# A nanobody against a Rho-binding antiterminator

The starting design is a nanobody that lays its CDR3 loop along an exposed strand of the target, a Rho-binding antiterminator from an unclassified Glaciecola. All structures and binding effects described here come from computation, and none has been measured.

Target: MITCKAHDYLEIACMYRLRVRLYMLNGDLIEGLALDTTRTVDNQEAILLERDHDPIKIALIGIESMESITHNSYFSKVDISRV

Starting nanobody: QVQLVESGGGLVQPGGSLRLSCAASGSTFSLYTMGWYRQAPGKQRELVAHISISGRTDYADSVKGRFTISRDNAKNTVYLQMNSLKPEDTAVYYCNEKLSEYVIFVNRRYGPYESWGQGTQVTVSS

This is the structural model for those sequences.
């Protein structure tokens, strides 16, 4: 269940190439450079992250919250999916 | 291509200790939940321990307090420290990796969602 402002903050992170920390619903932490919003091959909404020069897609439905590691004036930490 | 290579098995007396190691090839180790499974003759393979990409651990009840799983992402290696070994711990121990949930590789060269090692024998006997 994606929050109503989540897409706006994801777009900001990608537009400004913010380094983010994703708090996953399964308890994992995944960090990387926000590159783009996209879809998986099965049409799930995703964010494209770069980690160690290797891009990966993270399904938005798996992200509880996103924290910006890069300092900015837009957000520090935002909810992406509601439990 | 991902290969998992276990080492550190052997023969040990009851009450003894062993440390198993599993080395993984490839640059994506940090995206995989790592685990140890075991299989005794005539029994099904069973989970011993998992460690997530963030370091969260989970253990089978039969090994809690005696076994410790850990990982070193810089060395692409997962470990199982086995203390207070019992004859019922005798089995082939297998290293396993499973891609973290919700992660999808963009480049198919980075490997499969799950892989297994060939196993290392642990024997606990007088």
């Amino acid at each position: 269940m994606i929050t109503c402002k989540a897409h706006d903050y994801l777009e900001i992170a990608c537009m400004y190439r913010l380094r983010v920390r994703l708090y996953m619903l399964n308890g994992d932490l995944i960090e990387g450079l926000a590159l783009d919003t996209t879809r998986t091959v099965d049409n799930q909404e995703a964010i494209l992250l770069e980690r160690d020069h290797d891009p990966i897609k993270i399904a938005l439905i798996g992200i509880e919250s996103m924290e910006s590691i890069t300092h900015n004036s837009y957000f520090s930490k935002v909810d992406i999916s509601r439990v | 291509q991902v290969q998992l290579v276990e080492s550190g098995g052997g023969l040990v007396q009851p009450g003894g200790s062993l440390r198993l190691s599993c080395a993984a090839s490839g640059s994506t180790f940090s995206l995989y939940t790592m685990g140890w499974y075991r299989q005794a003759p005539g029994k099904q393979r069973e989970l011993v321990a998992h460690i997530s990409i963030s370091g969260r651990t989970d253990y089978a009840d039969s090994v809690k307090g005696r076994f410790t799983i850990s990982r070193d992402n810089a060395k692409n290696t997962v470990y199982l420290q086995m203390n207070s070994l019992k004859p019922e711990d005798t089995a082939v121990y297998y290293c396993n990796e499973k891609l973290s949930e919700y992660v999808i590789f963009v480049n198919r060269r980075y490997g499969p969602y799950e892989s297994w090692g060939q196993g290392t024998q642990v024997t606990v006997s007088s």

Residues are numbered sequentially along each chain, not by an antibody scheme. In CDR3, Tyr102 and Ile104 form backbone-to-backbone hydrogen bonds with target Ala59 and Lys57, while Val103 and Val106 add nonpolar contact. CDR2 gathers around target Asp28, and CDR1 meets target Arg51 and Ile56. Each variant mutates the incumbent, the best nanobody so far.

## S27Y, R56I and I104E

Predicted affinity falls sharply, and no reliable complex emerges. In CDR2, Arg56 gives up a salt bridge to target Asp28 and hydrogen bonds to the backbone of target Asn26 and Gly27, none of which an isoleucine side chain can make. That is a plausible cause, though three simultaneous mutations leave it unproven.

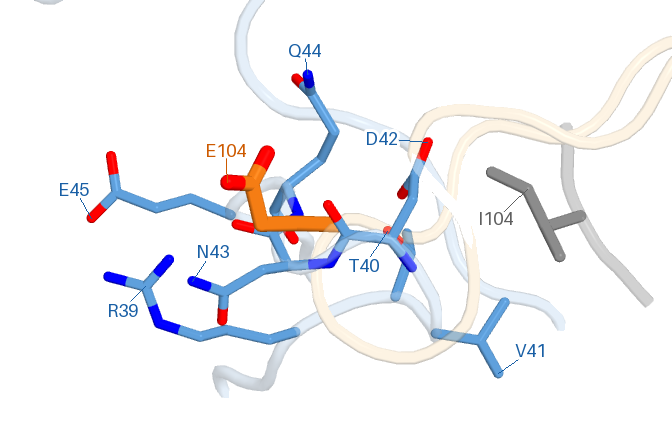
I104E overlaid on the earlier pose near target Thr40 and Val41, with the old side chain gray, the new one orange and target residues blue. The close-ups each come from a single predicted structure, whose polar contacts are dashed; a bond that most other predictions lack is treated as absent in the text.

## Y102N

This variant badly underperforms in silico and cannot be placed with confidence. The incumbent's Tyr102 rests against target Met24, Ala59 and Gly62. Small, polar asparagine probably cannot cover this largely nonpolar patch.

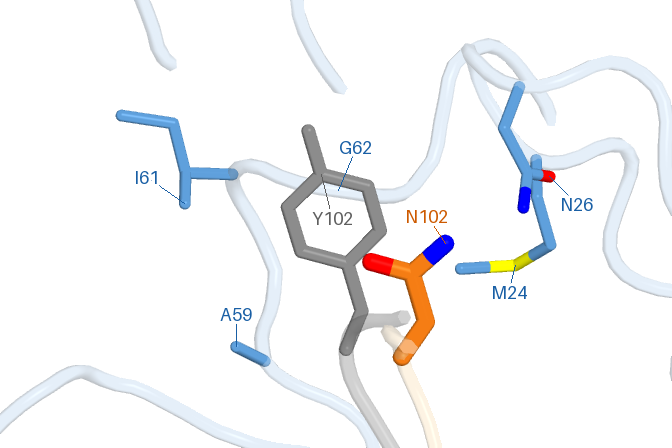
Y102N beside target Met24, Ala59 and Gly62.

## T28I

Predicted affinity rises, and the variant becomes the incumbent. Neither side chain at this CDR1 position touches the target consistently. Binder Ser54 gains a hydrogen bond to target Asp28, so the benefit may be indirect, but the local contacts do not explain it.

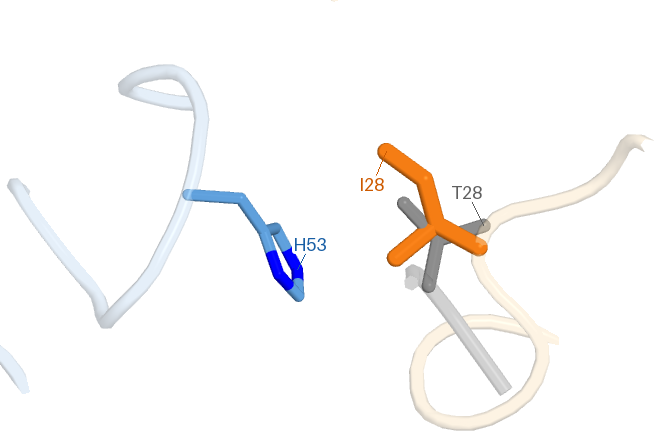
T28I near target His53.

## L31F, Y102Q and I104Y

The combination is expected to reduce affinity greatly, and its pose is uncertain. Larger rings replace Leu31, against target Ile56, and Ile104, against target Thr40, Lys57 and Ala59. Crowding is possible, but glutamine also removes the ring at 102, which may be damage enough.

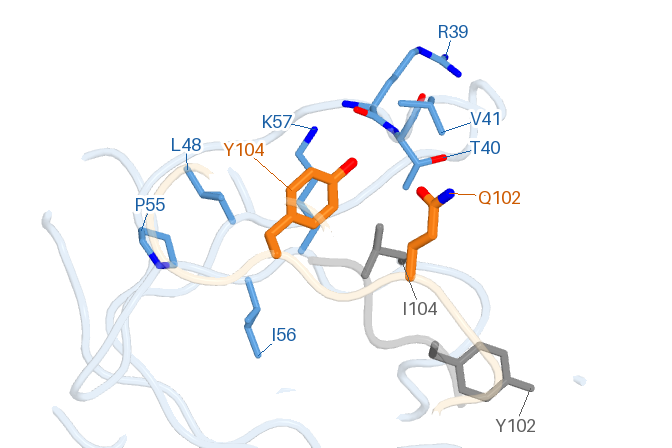
I104Y and Y102Q, overlaid on the earlier pose, with target Thr40, Val41 and Lys57.

## S54T, K98Y and I104E

Predicted affinity is essentially unchanged, so the incumbent stays. Glu104 keeps the backbone pairing with target Lys57, adds a salt bridge to it and hydrogen-bonds to the backbone of target Val41, while losing touch with target Ala59. Thr54 preserves serine's hydrogen bonds, and position 98 stays off the interface. The new polar bonds may be offset by the cost of desolvating a charge, or by the other mutations.

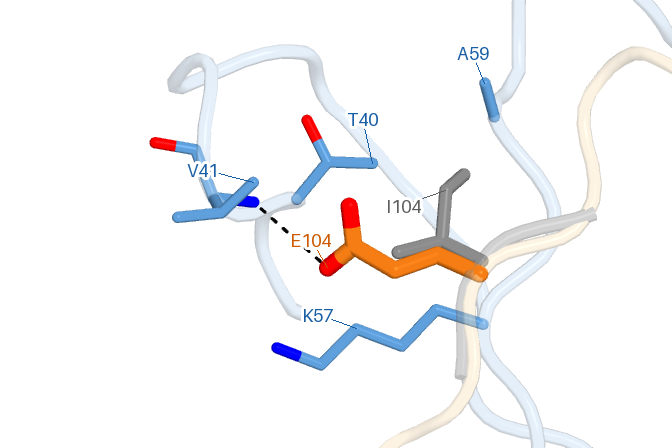
I104E among target Thr40, Val41, Lys57 and Ala59.

## I28T, I53V and V106G

Predicted affinity drops steeply, with no dependable binding mode. Besides reversing T28I, the variant shortens Ile53, which lies against target Asp28 and Ile30, and strips away the Val106 side chain that meets target Pro55, Ile56 and Lys57. Lost packing and a more flexible CDR3 could both contribute.

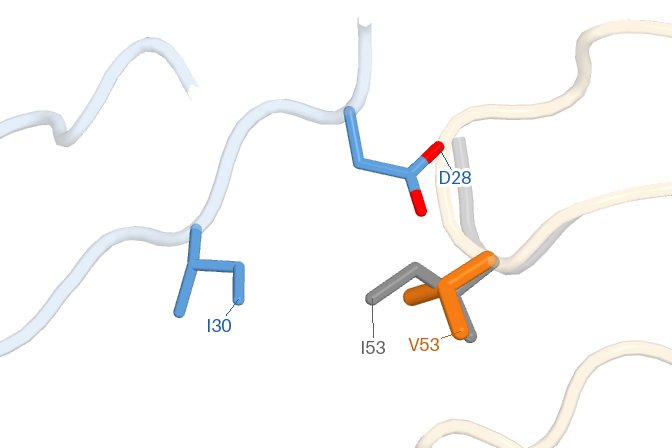
I53V, superposed on the earlier pose, beside target Asp28 and Ile30.

## R56K, S100G and Y102M

This trio underperforms by a wide margin in silico, leaving the complex unresolved. Arg56 and Ser100 both engage target Asp28 in the incumbent, and glycine has no hydroxyl to offer it. Methionine keeps position 102 hydrophobic but lacks a flat ring. The individual costs cannot be separated.

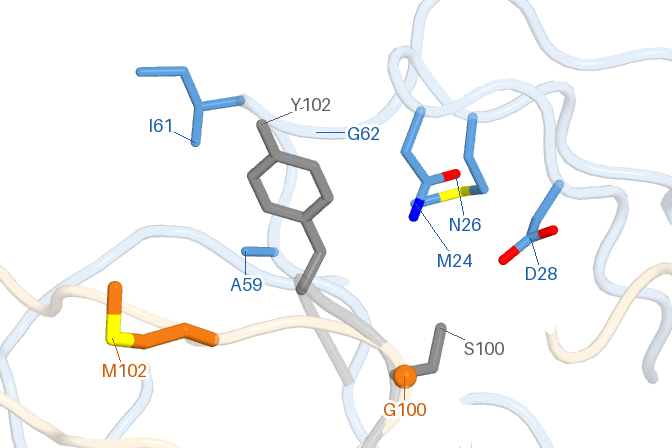
Y102M and S100G on the earlier pose, with target Met24, Asp28 and Ala59.

## S100Q, Y102S and I104L

A large loss of affinity is predicted, and the nanobody finds no convincing placement. Glutamine lengthens a short hydrogen-bond donor to target Asp28, and leucine moves the branch point beside target Thr40. Serine at 102 is the likeliest culprit, since it is too small to span target Met24, Ala59 and Gly62.

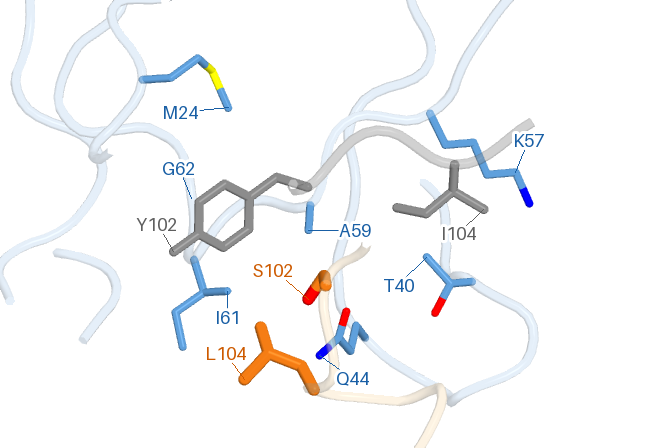
Y102S and I104L, overlaid on the earlier pose, near target Met24, Thr40, Lys57 and Ala59.

## R56K

Predicted affinity falls. Arg56 forms a salt bridge with target Asp28, lies against target Gly27 and hydrogen-bonds to the backbone of target Asn26, whereas lysine holds none of these steadily. Positive charge alone appears insufficient: the site seems to need the reach and multiple donors of a guanidinium group.

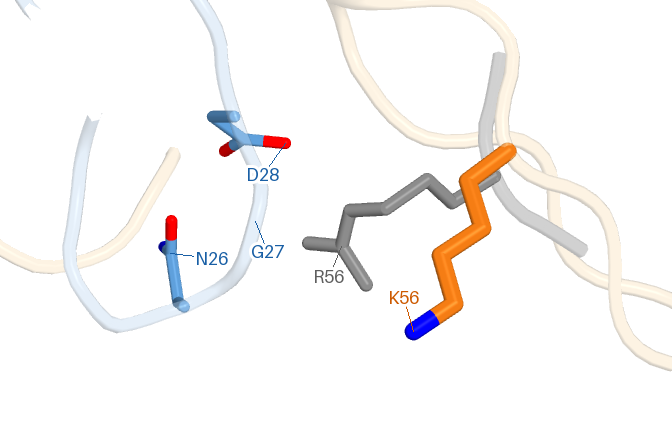
R56K beside target Asn26, Gly27 and Asp28.

## S30Y, V103I and I104Y

These mutations are expected to cut affinity severely, and they yield no trustworthy pose. All add bulk, at Ser30 near target Arg51, Val103 against target Ile58, and Ile104 against target Thr40 and Lys57. The paired strands may lack room, although no single mutation is isolated.

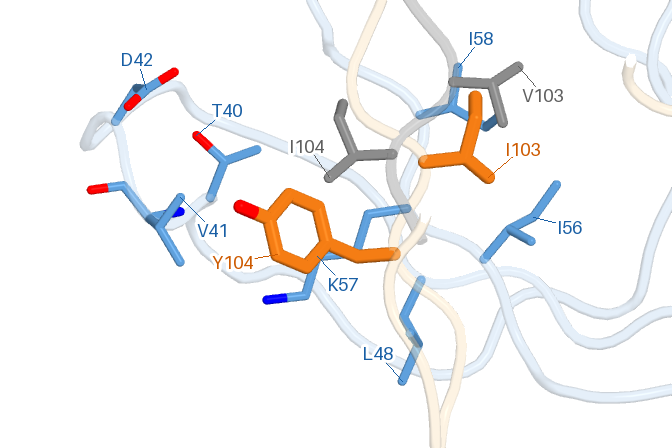
I104Y and V103I, laid over the earlier pose, with target Thr40, Lys57 and Ile58.

## S27Y, I104E and Y110T

The variant outperforms the incumbent in silico and replaces it. Glu104 again bridges to target Lys57 and hydrogen-bonds to the backbone of target Val41. Tyr27 has no persistent partner, and Thr110 only grazes target Asp54. Nonpolar contact spreads, with Tyr102 reaching target Ile61 and Val103 reaching target Ile56, while binder Ser54 and Ser100 lose hydrogen bonds to target Asp28.

Glu104 is the most visible contributor, but the credit belongs to the set. S27Y and I104E also appeared in the first variant, which strengthens the suspicion against R56I there.

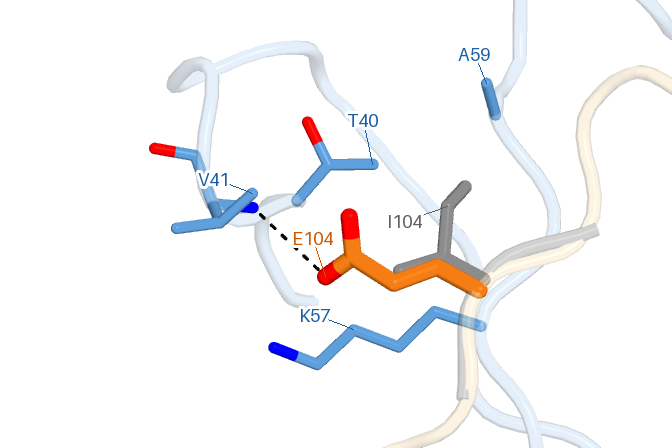
I104E with target Thr40, Val41, Lys57 and Ala59.

## I28T, R108P and Y113S

Together these are expected to enhance affinity, and all are carried forward. None of the new side chains holds a target contact, but binder Tyr27 now hydrogen-bonds to target Asp54, while Val106 leaves target Pro55. An indirect effect on loop shape, perhaps stiffening by proline, is possible. Isoleucine at 28 is evidently dispensable in this setting.

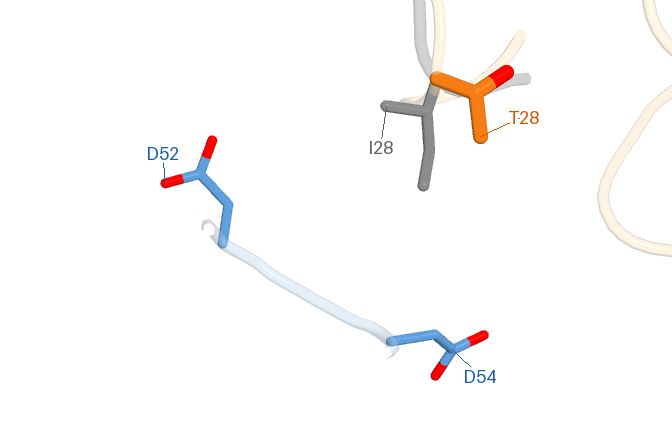
I28T near target Asp52 and Asp54.

## L31I, S54H and Y102F

Computed affinity falls a long way. Phe102 retains all of tyrosine's listed partners, and Ile31 keeps those of leucine while adding target Ile30. The visible damage is in CDR2: His54 loses serine's hydrogen bond to the backbone of target Leu29, and Ser52 and Arg56 lose their bonds to target Asp28. Histidine may disturb that network, so phenylalanine cannot be judged from this result.

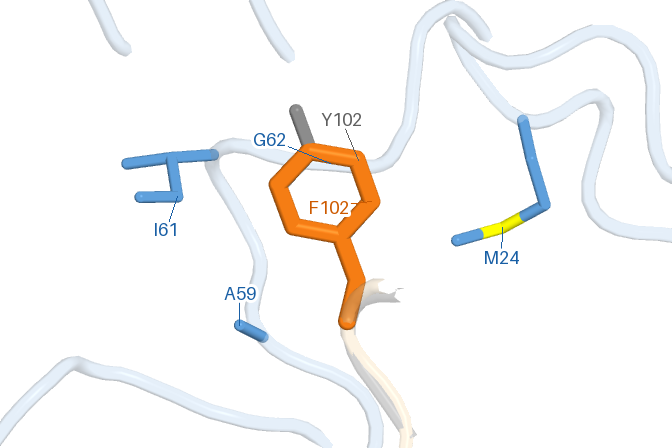
Y102F against target Met24, Ala59, Ile61 and Gly62.

## Y27S, S54T and T110G

This variant underperforms in silico. Ser27 forfeits tyrosine's contact with target His53 and its hydrogen bond to target Asp54, and Gly110 loses a slight touch on that aspartate. Thr54 keeps the bond to the backbone of target Leu29 and appeared earlier in a neutral variant, so losing Tyr27 is the likelier cause.

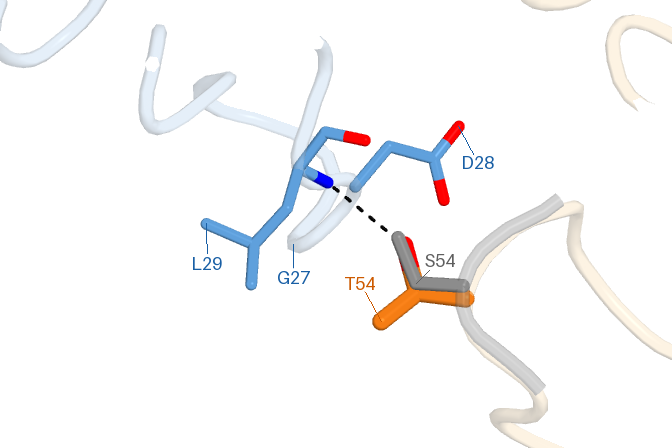
S54T beside target Gly27, Asp28 and Leu29.

## L31Q, S54R and E104I

Predicted affinity is much lower, and the pose shifts. Gln31 loses leucine's nonpolar contact with target Ile56, while Arg54 brings a positive charge close to target Arg21. Ile104 keeps the backbone pairing but gives up the salt bridge to target Lys57 and the bond to target Val41. Binder Tyr27, Ser52 and Arg56 also lose hydrogen bonds, suggesting disruption across the interface.

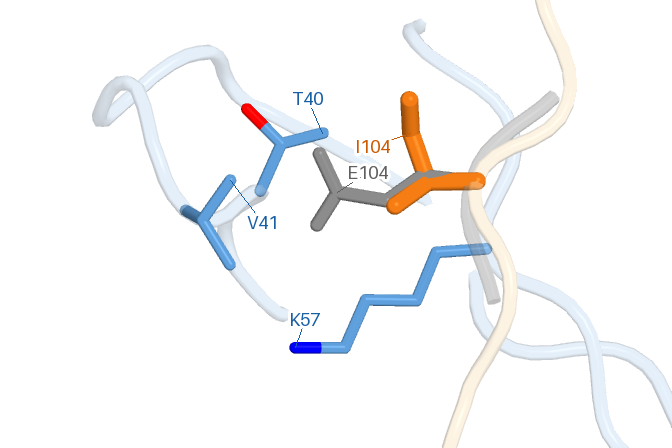
E104I near target Thr40, Val41 and Lys57.

## S54R, S100R and V103F

A steep decline in affinity is predicted, and no clear pose remains. Arginines replace two serines that hydrogen-bond in the incumbent to target Leu29 and Asp28, and phenylalanine enlarges Val103 against target Ile56. Extra positive charge might seem to suit the aspartate, but these compact sites probably cannot accept so much bulk.

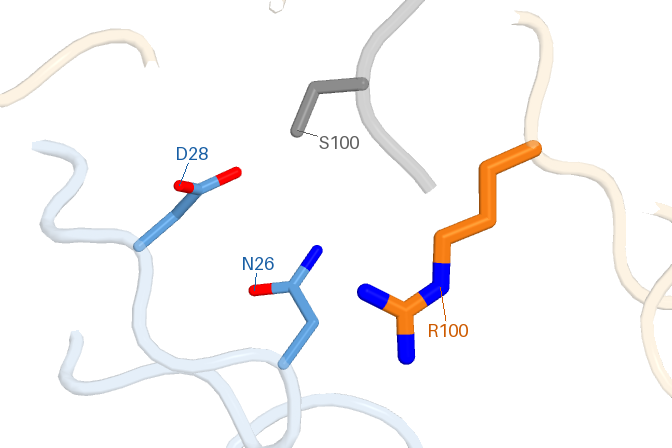
S100R, overlaid on the earlier pose, near target Asn26 and Asp28.

## V106D

This single mutation is expected to reduce affinity greatly. Valine simply leans against target Lys57, whereas aspartate forms a salt bridge with it, contacts target Leu48 and pairs with the backbone of target Pro55. However, Glu104 loses its own bridge to that lysine, and binder Ser54 trades its bond to target Leu29 for one to target Asp28. The two carboxylates probably compete, and placing a charge beside nonpolar residues may add a penalty.

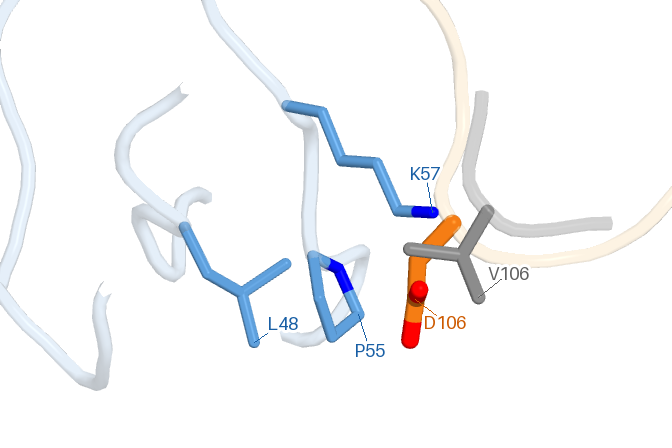
V106D among target Leu48, Pro55 and Lys57.

## Y102K

Predicted affinity collapses, along with confidence in the pose. Tyr102 covers target Met24, Ala59, Ile61 and Gly62. Lysine offers length but no ring, and would carry a charge into this nonpolar patch. As with asparagine, the loss traces to this position alone.

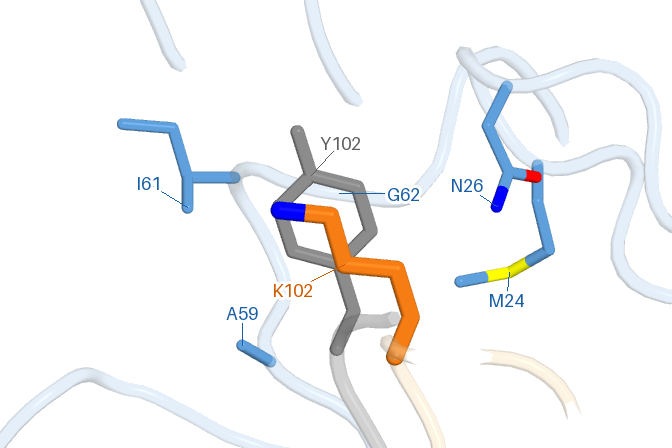
Y102K beside target Met24, Ala59, Ile61 and Gly62.

## What the target wants from a binder

The best design is the incumbent established by I28T, R108P and Y113S. It differs from the start by S27Y, I104E, R108P, Y110T and Y113S, far outperforms it in silico and has a confidently modelled interface.

Final nanobody: QVQLVESGGGLVQPGGSLRLSCAASGYTFSLYTMGWYRQAPGKQRELVAHISISGRTDYADSVKGRFTISRDNAKNTVYLQMNSLKPEDTAVYYCNEKLSEYVEFVNPRTGPSESWGQGTQVTVSS

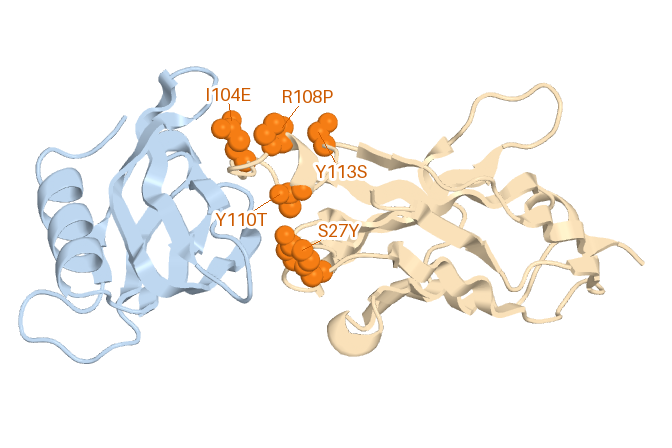
The final complex, with the target pale blue, the nanobody pale orange and side chains that differ from the start as orange spheres.

The predictions favor a CDR3 whose backbone pairs with target Lys57 and Ala59, with an aromatic ring at binder position 102 over target Met24, Ile61 and Gly62. Tyrosine is the best-supported choice, as every nonaromatic replacement tried accompanies a large predicted loss. Glutamate at 104 suits target Lys57 and Val41, though its benefit is never isolated, and small hydrophobic residues fit at 103 and 106.

Around target Asp28 and Leu29, the predictions favor arginine at binder position 56, isoleucine at 53 and small hydroxyl-bearing residues at 52, 54 and 100. In CDR1, they favor Leu31 against target Ile56 and Tyr27 reaching target His53 and Asp54. They argue against lysine in place of Arg56, bulky residues at 54 or 100, and a second carboxylate at 106 competing for target Lys57.